Q: The target is a relaxase/mobilization nuclease domain-containing protein from Bacillota: MAISNILPRKIMKNRTRQQSMAERHDYDQKEEKTDGGELVSSYMCSPETAAEEFEISKKLYAQLTGRSQSEKHDIIMYRIIQSFKPDEVSPEEAHKIGCELAMKFTGGQHQFVVATHTDKRHIHTHIEFNSTNLNCDAKFQNVKNLRFYPATHE

The starting design is a 92-residue minibinder: EEEEEEEEIEEFLEEAEEFYEEIFEGFKKSDKKNRKKYRKLFKKANKRIVKELKELLEKFKSITLVKLYKAFRRFQKFANIFNNDDYFRFFR

The predicted pose of the binder on its target:
């Protein structure tokens, strides 16, 4: 059974909003962690430009609604990490599970990137999703750090 | 002047969409080996188009926003196609 944890992400000290998102995406997508980059998938964005595309959605949100996500305490992204036991699943199956979770959790309403790390004994999937929705008219409801098991995993 | 700017933006968006569609047509007709080539072409084009779209958003604030938003969504759908083989058939 996979263990999942969600963590809200804020603007980093001494970084712009876009830089904060870029550093998180760059870390998740490191080729040496993701089977040479093969275990990286995205939704409504491209992995290599995800931070810019998340930023575009946030700029549209601000212009269309008059509200912003540019204060240091604003939540700009969420990260979900799933951990699997050694040999519990193949890297490819873990990645598929992560993609399905990302889609189900966001309801298909948010941009996201899924990166599966295979460089350690335990396989981990990292999901980063934009707090701004695709319609650029709402933000994902604030969620504190919590641990959960996927509802459909049985 | 606003009409000329709007025409310039529409021309950019049309050209970008045509470029993505050209790459997509080649991608659809290619075998596995040549698909990597088209993904690489998409990545290069996408970087330029995303950069230009962001700059346009900073420059224009009025009615043009709805057109930019709609184009952005169309471009994102091409990203779903090129970046997500078997793992993301559920994404649309």

Where do they meet?

A: The binder's second helix lies along the target's Ser46 to Gln63, its third helix meets Met44, Leu60 and Leu134 to Cys136, and its tail reaches a largely hydrophobic patch around Cys99, Met103 and Phe112. All structures and binding outcomes here are computed by a model, not measured. Each variant mutates the template, the best binder so far.

Q: What do Phe42Leu and Asn46Gln do?

A: The variant is predicted to bind more weakly. The binder's Asn46 hydrogen-bonds to the target's Ser46 and Thr49, while the longer glutamine keeps only the Ser46 bond. Position 42 also loses a faint contact, so either mutation could contribute.

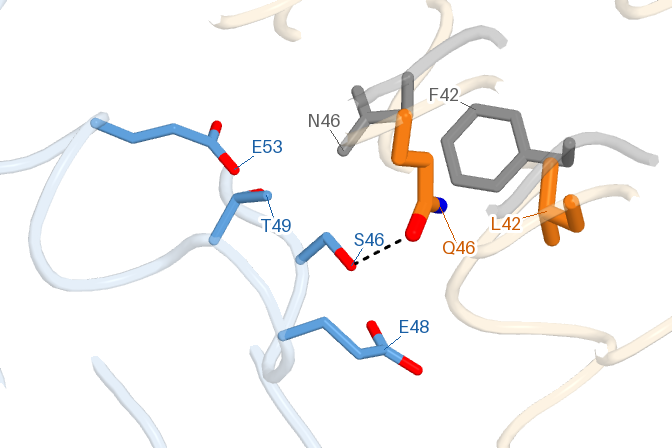
Asn46Gln and Phe42Leu near the target's Ser46, Glu48, Thr49 and Glu53, with old side chains gray, new ones orange and target residues blue. Here and below, any dashes link polar atoms that lie close in one sampled model; some don't hold up in repeat predictions, and the text doesn't count them.

Q: How about Asn84Lys with Phe88Glu?

A: Predicted binding is about the same. Lys84 gains a hydrogen bond to the target's Ser41, while Glu88 gives up the ring's contacts with Ser41, Ser42, Cys99 and Phe112. Gain and loss may cancel.

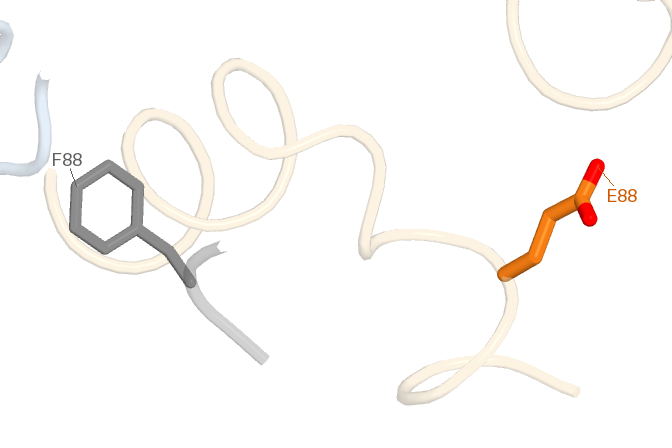
Phe88Glu, with the old binder overlaid on the new pose.

Q: And Glu58Met with Phe91Met?

A: The prediction hardly moves. Met58 loses the salt bridge to the target's Lys59, and Met91 keeps Met103 but lets go of Tyr43 and Phe112. The contacts don't explain why this costs so little.

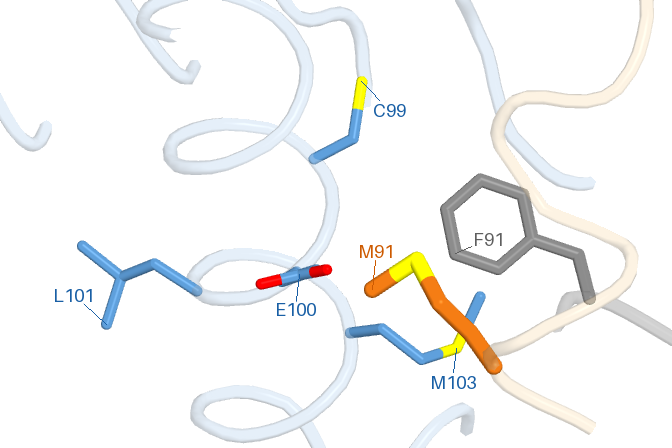
Phe91Met near the target's Cys99 and Met103, with the old binder overlaid on the new pose.

Q: What about Lys77Val and Phe88Gln?

A: This variant is predicted to bind about as well as the template. The short valine only grazes the target's Met44, and Gln88 leaves the hydrophobic patch. This template apparently tolerates losing that ring.

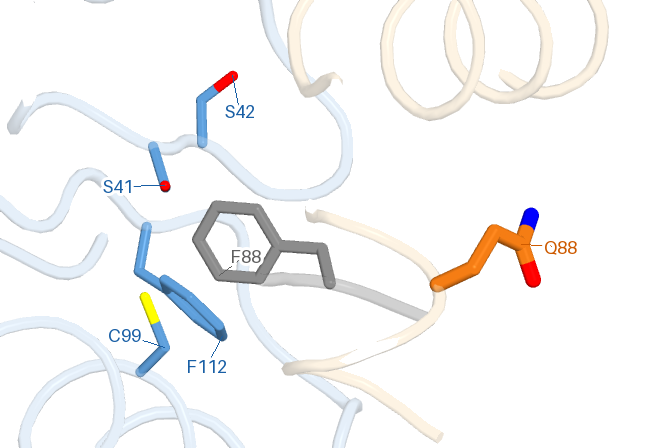
Phe88Gln beside the target's Ser41, Ser42, Cys99 and Phe112.

Q: Suppose Glu14Lys accompanies Phe91Met?

A: The pair is predicted to bind more tightly and becomes the template. Flexible, nonpolar Met91 trades the target's Tyr43 and Phe112 for Cys99, keeping Met103. Position 14 makes no lasting contact either way, though lysine may suit the acidic stretch of target surface. Neither mutation can be credited alone.

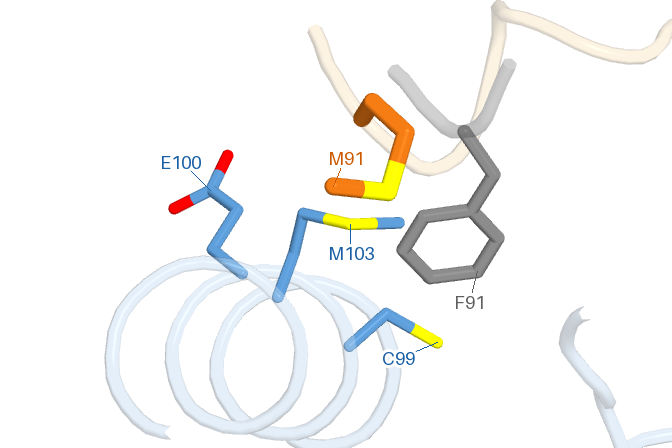
Phe91Met near the target's Cys99, Glu100 and Met103, with the old binder overlaid on the new pose.

Q: How do Phe60Tyr and Gln76Phe fare?

A: They are predicted to bind worse. The binder's Gln76 hydrogen-bonds to the target's Glu53 and Met44 backbone. Phenylalanine still leans on Met44 but can make neither bond, a likely cost. Tyr60 also loses a light touch on the target's Gln63.

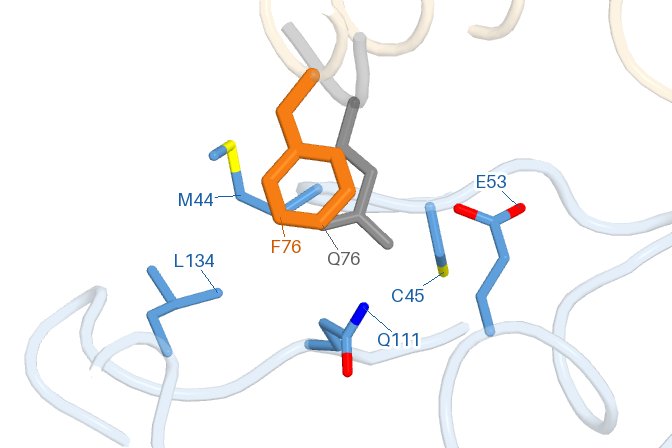
Gln76Phe among the target's Met44, Cys45 and Glu53.

Q: What if Asn46Gln comes with Asn80Ile?

A: Weaker binding is predicted. Gln46 bonds to the target's Glu53 instead of Ser46 and Thr49. Ile80 loses asparagine's contact with the target's Tyr43 and its bond to the Met44 backbone. Both changes may hurt.

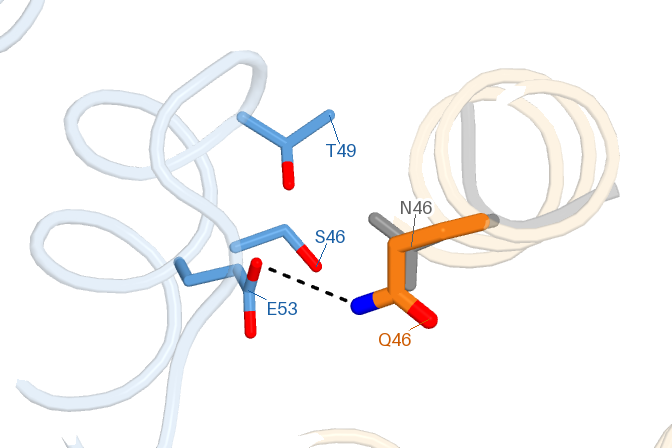
Asn46Gln beside the target's Ser46, Thr49 and Glu53.

Q: And Arg73His with Lys77Trp?

A: This one is predicted to bind worse. The binder's long Arg73 reaches the target's Ser57 and Leu134 backbone, whereas histidine bonds to Gln111 instead. Trp77 adds contact with the target's Tyr43, but that seems not to compensate.

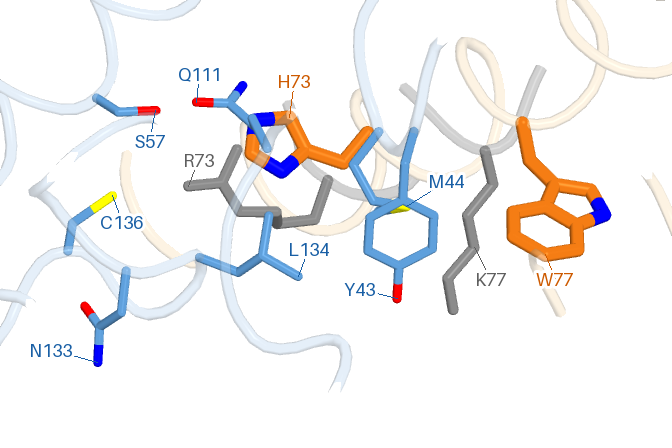
Arg73His and Lys77Trp near the target's Tyr43, Met44, Ser57, Gln111 and Leu134.

Q: What comes of Lys47Arg and Leu65Met?

A: Predicted binding is essentially unchanged. Arg47 lies more fully against the target's Glu48 and Thr49, and Met65 meets Gln63 as leucine does. Both swaps preserve the side chain's character, which may explain the tolerance.

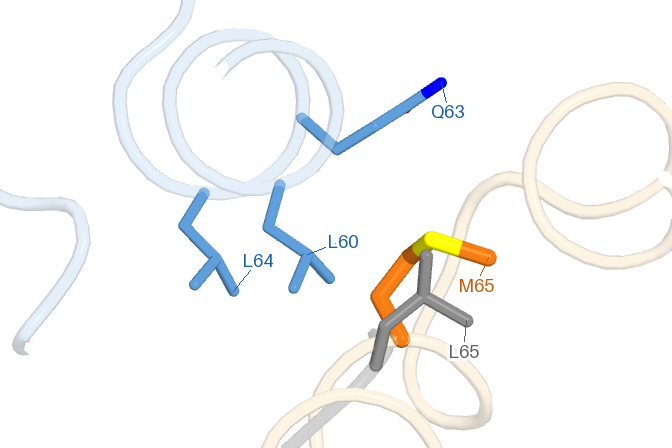
Leu65Met near the target's Leu60, Gln63 and Leu64.

Q: What about Lys43Ala and Phe72Asn?

A: The variant is predicted to bind about equally well. Ala43 loses the salt bridge to the target's Glu48, and Asn72 touches Leu60 instead of Glu53 and Ile56. A new bridge from the binder's Lys36 to the target's Glu38 may offset this.

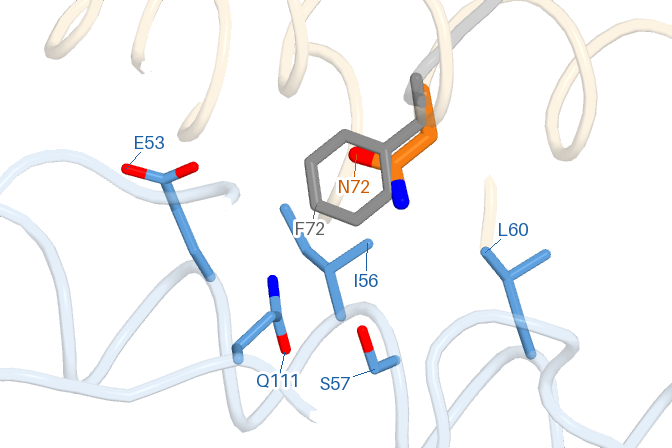
Phe72Asn among the target's Glu53, Ile56 and Leu60.

Q: How about Lys61Ser with Gln76His?

A: Together they are predicted to bind more weakly. His76 keeps the bond to the target's Glu53 and adds contact with Cys45, but, like phenylalanine, misses the Met44 backbone, suggesting that bond matters. Ser61 also loses a marginal contact with the target's Gln63.

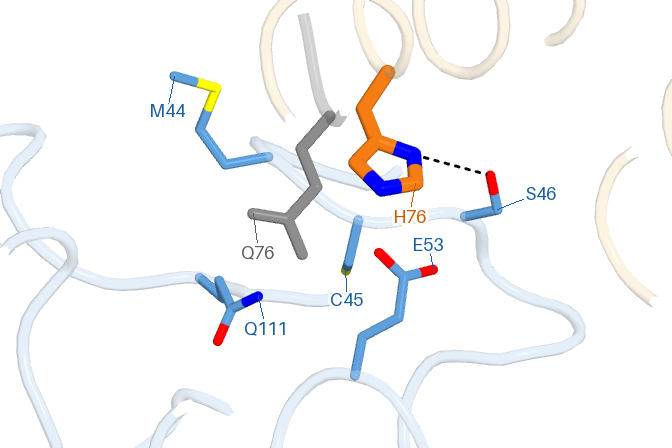
Gln76His near the target's Met44, Cys45 and Glu53.

Q: And Asn46Ser with Met91Leu?

A: Binding is predicted to be worse. The binder's shorter Ser46 bonds to the target's Ser46 but not Thr49, and branched Leu91 drops away from Cys99 and Met103. Each may lack the necessary reach.

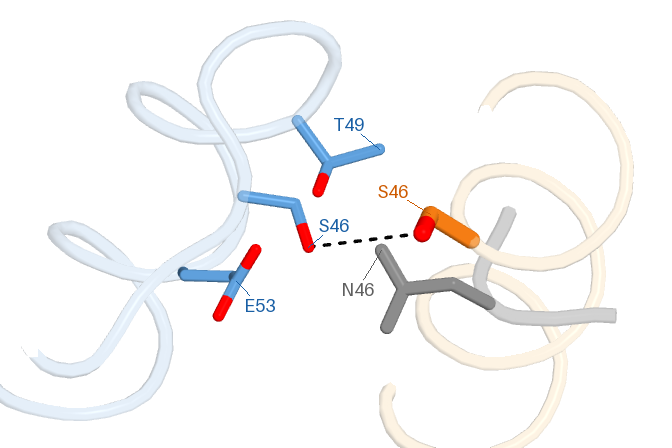
Asn46Ser beside the target's Ser46, Thr49 and Glu53.

Q: What do Lys54Leu and Asn84Lys do?

A: This variant is predicted to bind more tightly and becomes the template. Leu54 gives up a hydrogen bond to the target's Gln18 but nestles among Glu52, Glu55, Ile56 and Lys59, whose side-chain carbons probably suit a nonpolar neighbour. Lys84 trades a bond to the target's Ser42 backbone for a salt bridge with Glu38. Either or both could drive the gain.

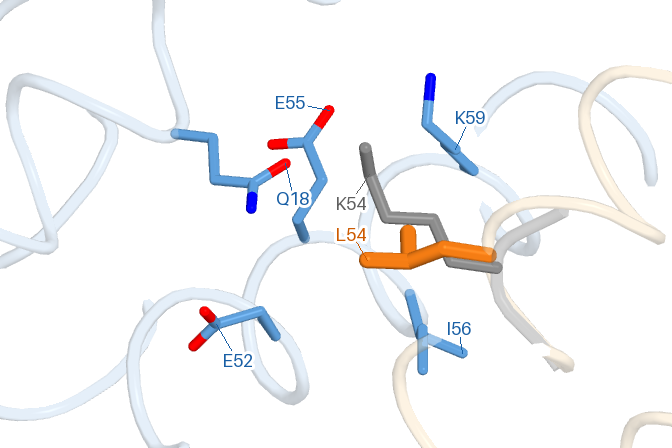
Lys54Leu among the target's Gln18, Glu52, Glu55, Ile56 and Lys59.

Q: What happens with Glu5Gln and Asn46Leu?

A: The design is predicted to bind far more weakly. In this template Asn46 bonds to the target's Ser46, Thr49 and Glu53, while leucine, similar in size but nonpolar, merely rests against Thr49. Position 5 has no lasting contact, so the lost bonds are the likelier cause.

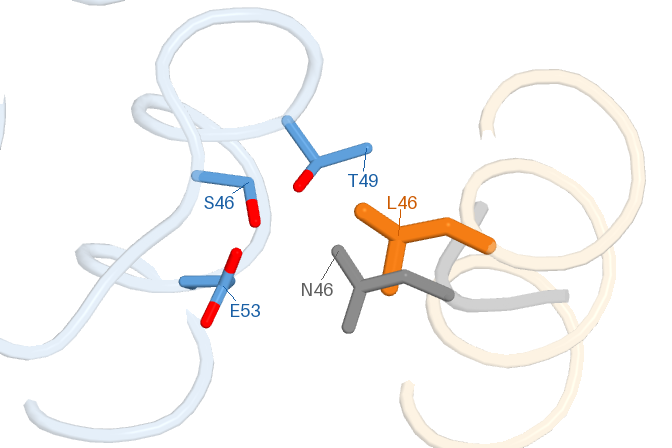
Asn46Leu beside the target's Ser46, Thr49 and Glu53.

Q: And Tyr69Leu with Tyr87Leu?

A: They are predicted to bind much worse. The binder's Tyr69 lies against the target's Leu60 and Leu134 to Cys136, hydrogen-bonding to Asn135 and the Leu134 backbone. Leucine keeps most of the packing but neither bond. Leu87 keeps the target's Cys99 but swaps Lys96 for Ser41. The missing bonds are a plausible cause, though neither mutation is tested alone.

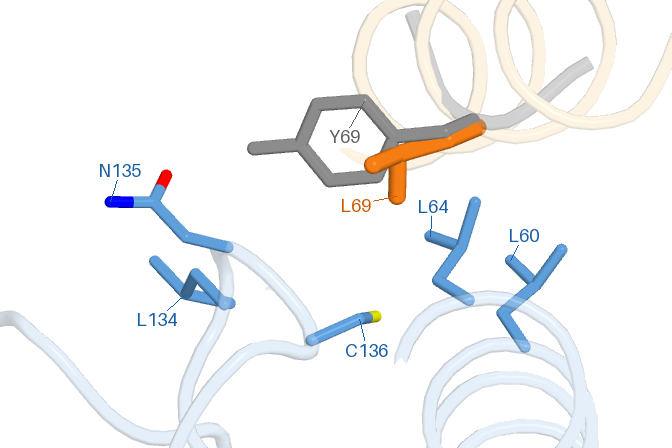
Tyr69Leu near the target's Leu60, Leu134, Asn135 and Cys136.

Q: How do Asn80Tyr and Phe90Ala fare?

A: Weaker binding is predicted. Tyr80 loses asparagine's hold on the target's Tyr43 and Met44, backbone bond included. Position 90 has no stable contact before or after, which points toward position 80.

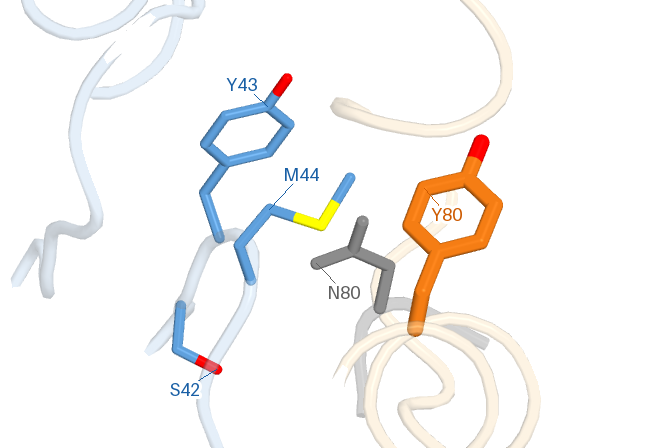
Asn80Tyr near the target's Ser42, Tyr43 and Met44.

Q: What if Asn80Tyr comes with Phe72Asn?

A: That too is predicted to bind worse. Asn72 again leaves the target's Glu53 and Ile56 for Leu60. Here Tyr80 does lie against the target's Tyr43 and Met44, yet lacks the backbone bond, a loss common to every replacement at this position.

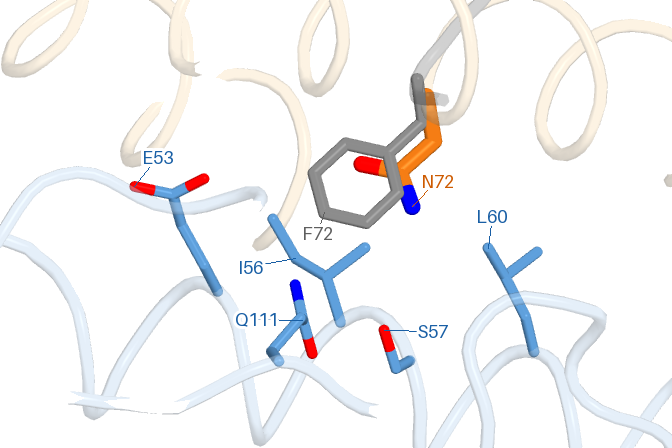
Phe72Asn near the target's Glu53, Ile56 and Leu60.

Q: What about Lys61Asn and Phe88Tyr?

A: The pair is predicted to bind more weakly. Asn61 grazes the target's Gln63 as lysine does, but Tyr88 loses the ring's contacts with Ser42, Tyr43, Cys99, Met103 and Phe112. The binder's Lys84 also loses its salt bridge. Since polar replacements at 88 are tolerated in the starting design, the cost may depend on how this template's tail sits.

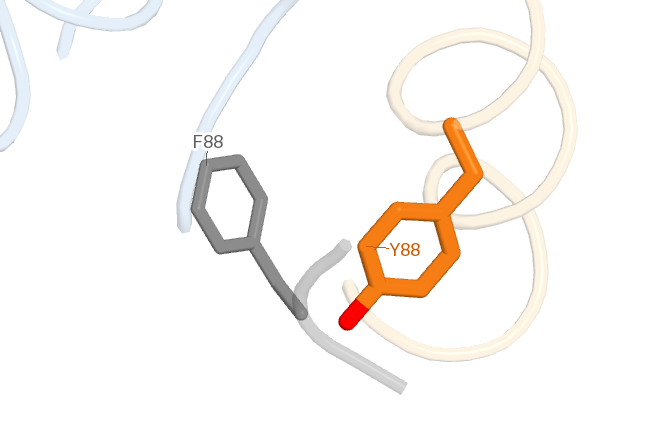
Phe88Tyr, with the old binder overlaid on the new pose.

Q: Which design is best overall?

A: The one carrying Glu14Lys, Lys54Leu, Asn84Lys and Phe91Met. It is predicted to bind far better than the start, with a confidently modelled interface.

Its sequence is: EEEEEEEEIEEFLKEAEEFYEEIFEGFKKSDKKNRKKYRKLFKKANKRIVKELLELLEKFKSITLVKLYKAFRRFQKFANIFNKDDYFRFMR

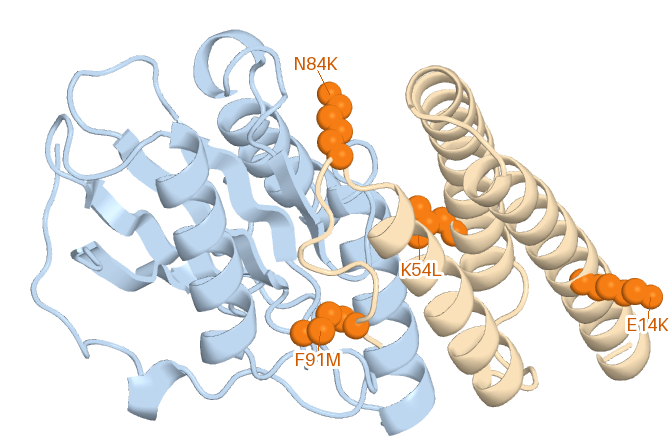
The final complex, with the target pale blue, the binder pale orange and side chains that differ from the start as orange spheres.

Q: What does this target want from a binder?

A: The predictions favor well-placed hydrogen bonds surrounded by nonpolar packing, though paired mutations leave individual roles inferred. The binder's Asn46 bonds to the target's Ser46, Thr49 and Glu53, and the amides of Gln76 and Asn80 hold the Met44 backbone. Tyr69 supplies both a ring and hydrogen bonds at the target's Leu134 and Asn135, and the long Arg73 is worth keeping.

Around these, the predictions favor leucine at 54 against the target's Ile56, a positive charge at 84 facing Glu38, and Phe88 and Met91 on the hydrophobic patch near Met103. Binder positions 43, 47 and 65 appear more forgiving.

They argue against lengthening, shortening or removing the amide at 46, putting rings at 76 or hydrophobic bulk at 80, and replacing Tyr69 and Tyr87 together with leucine.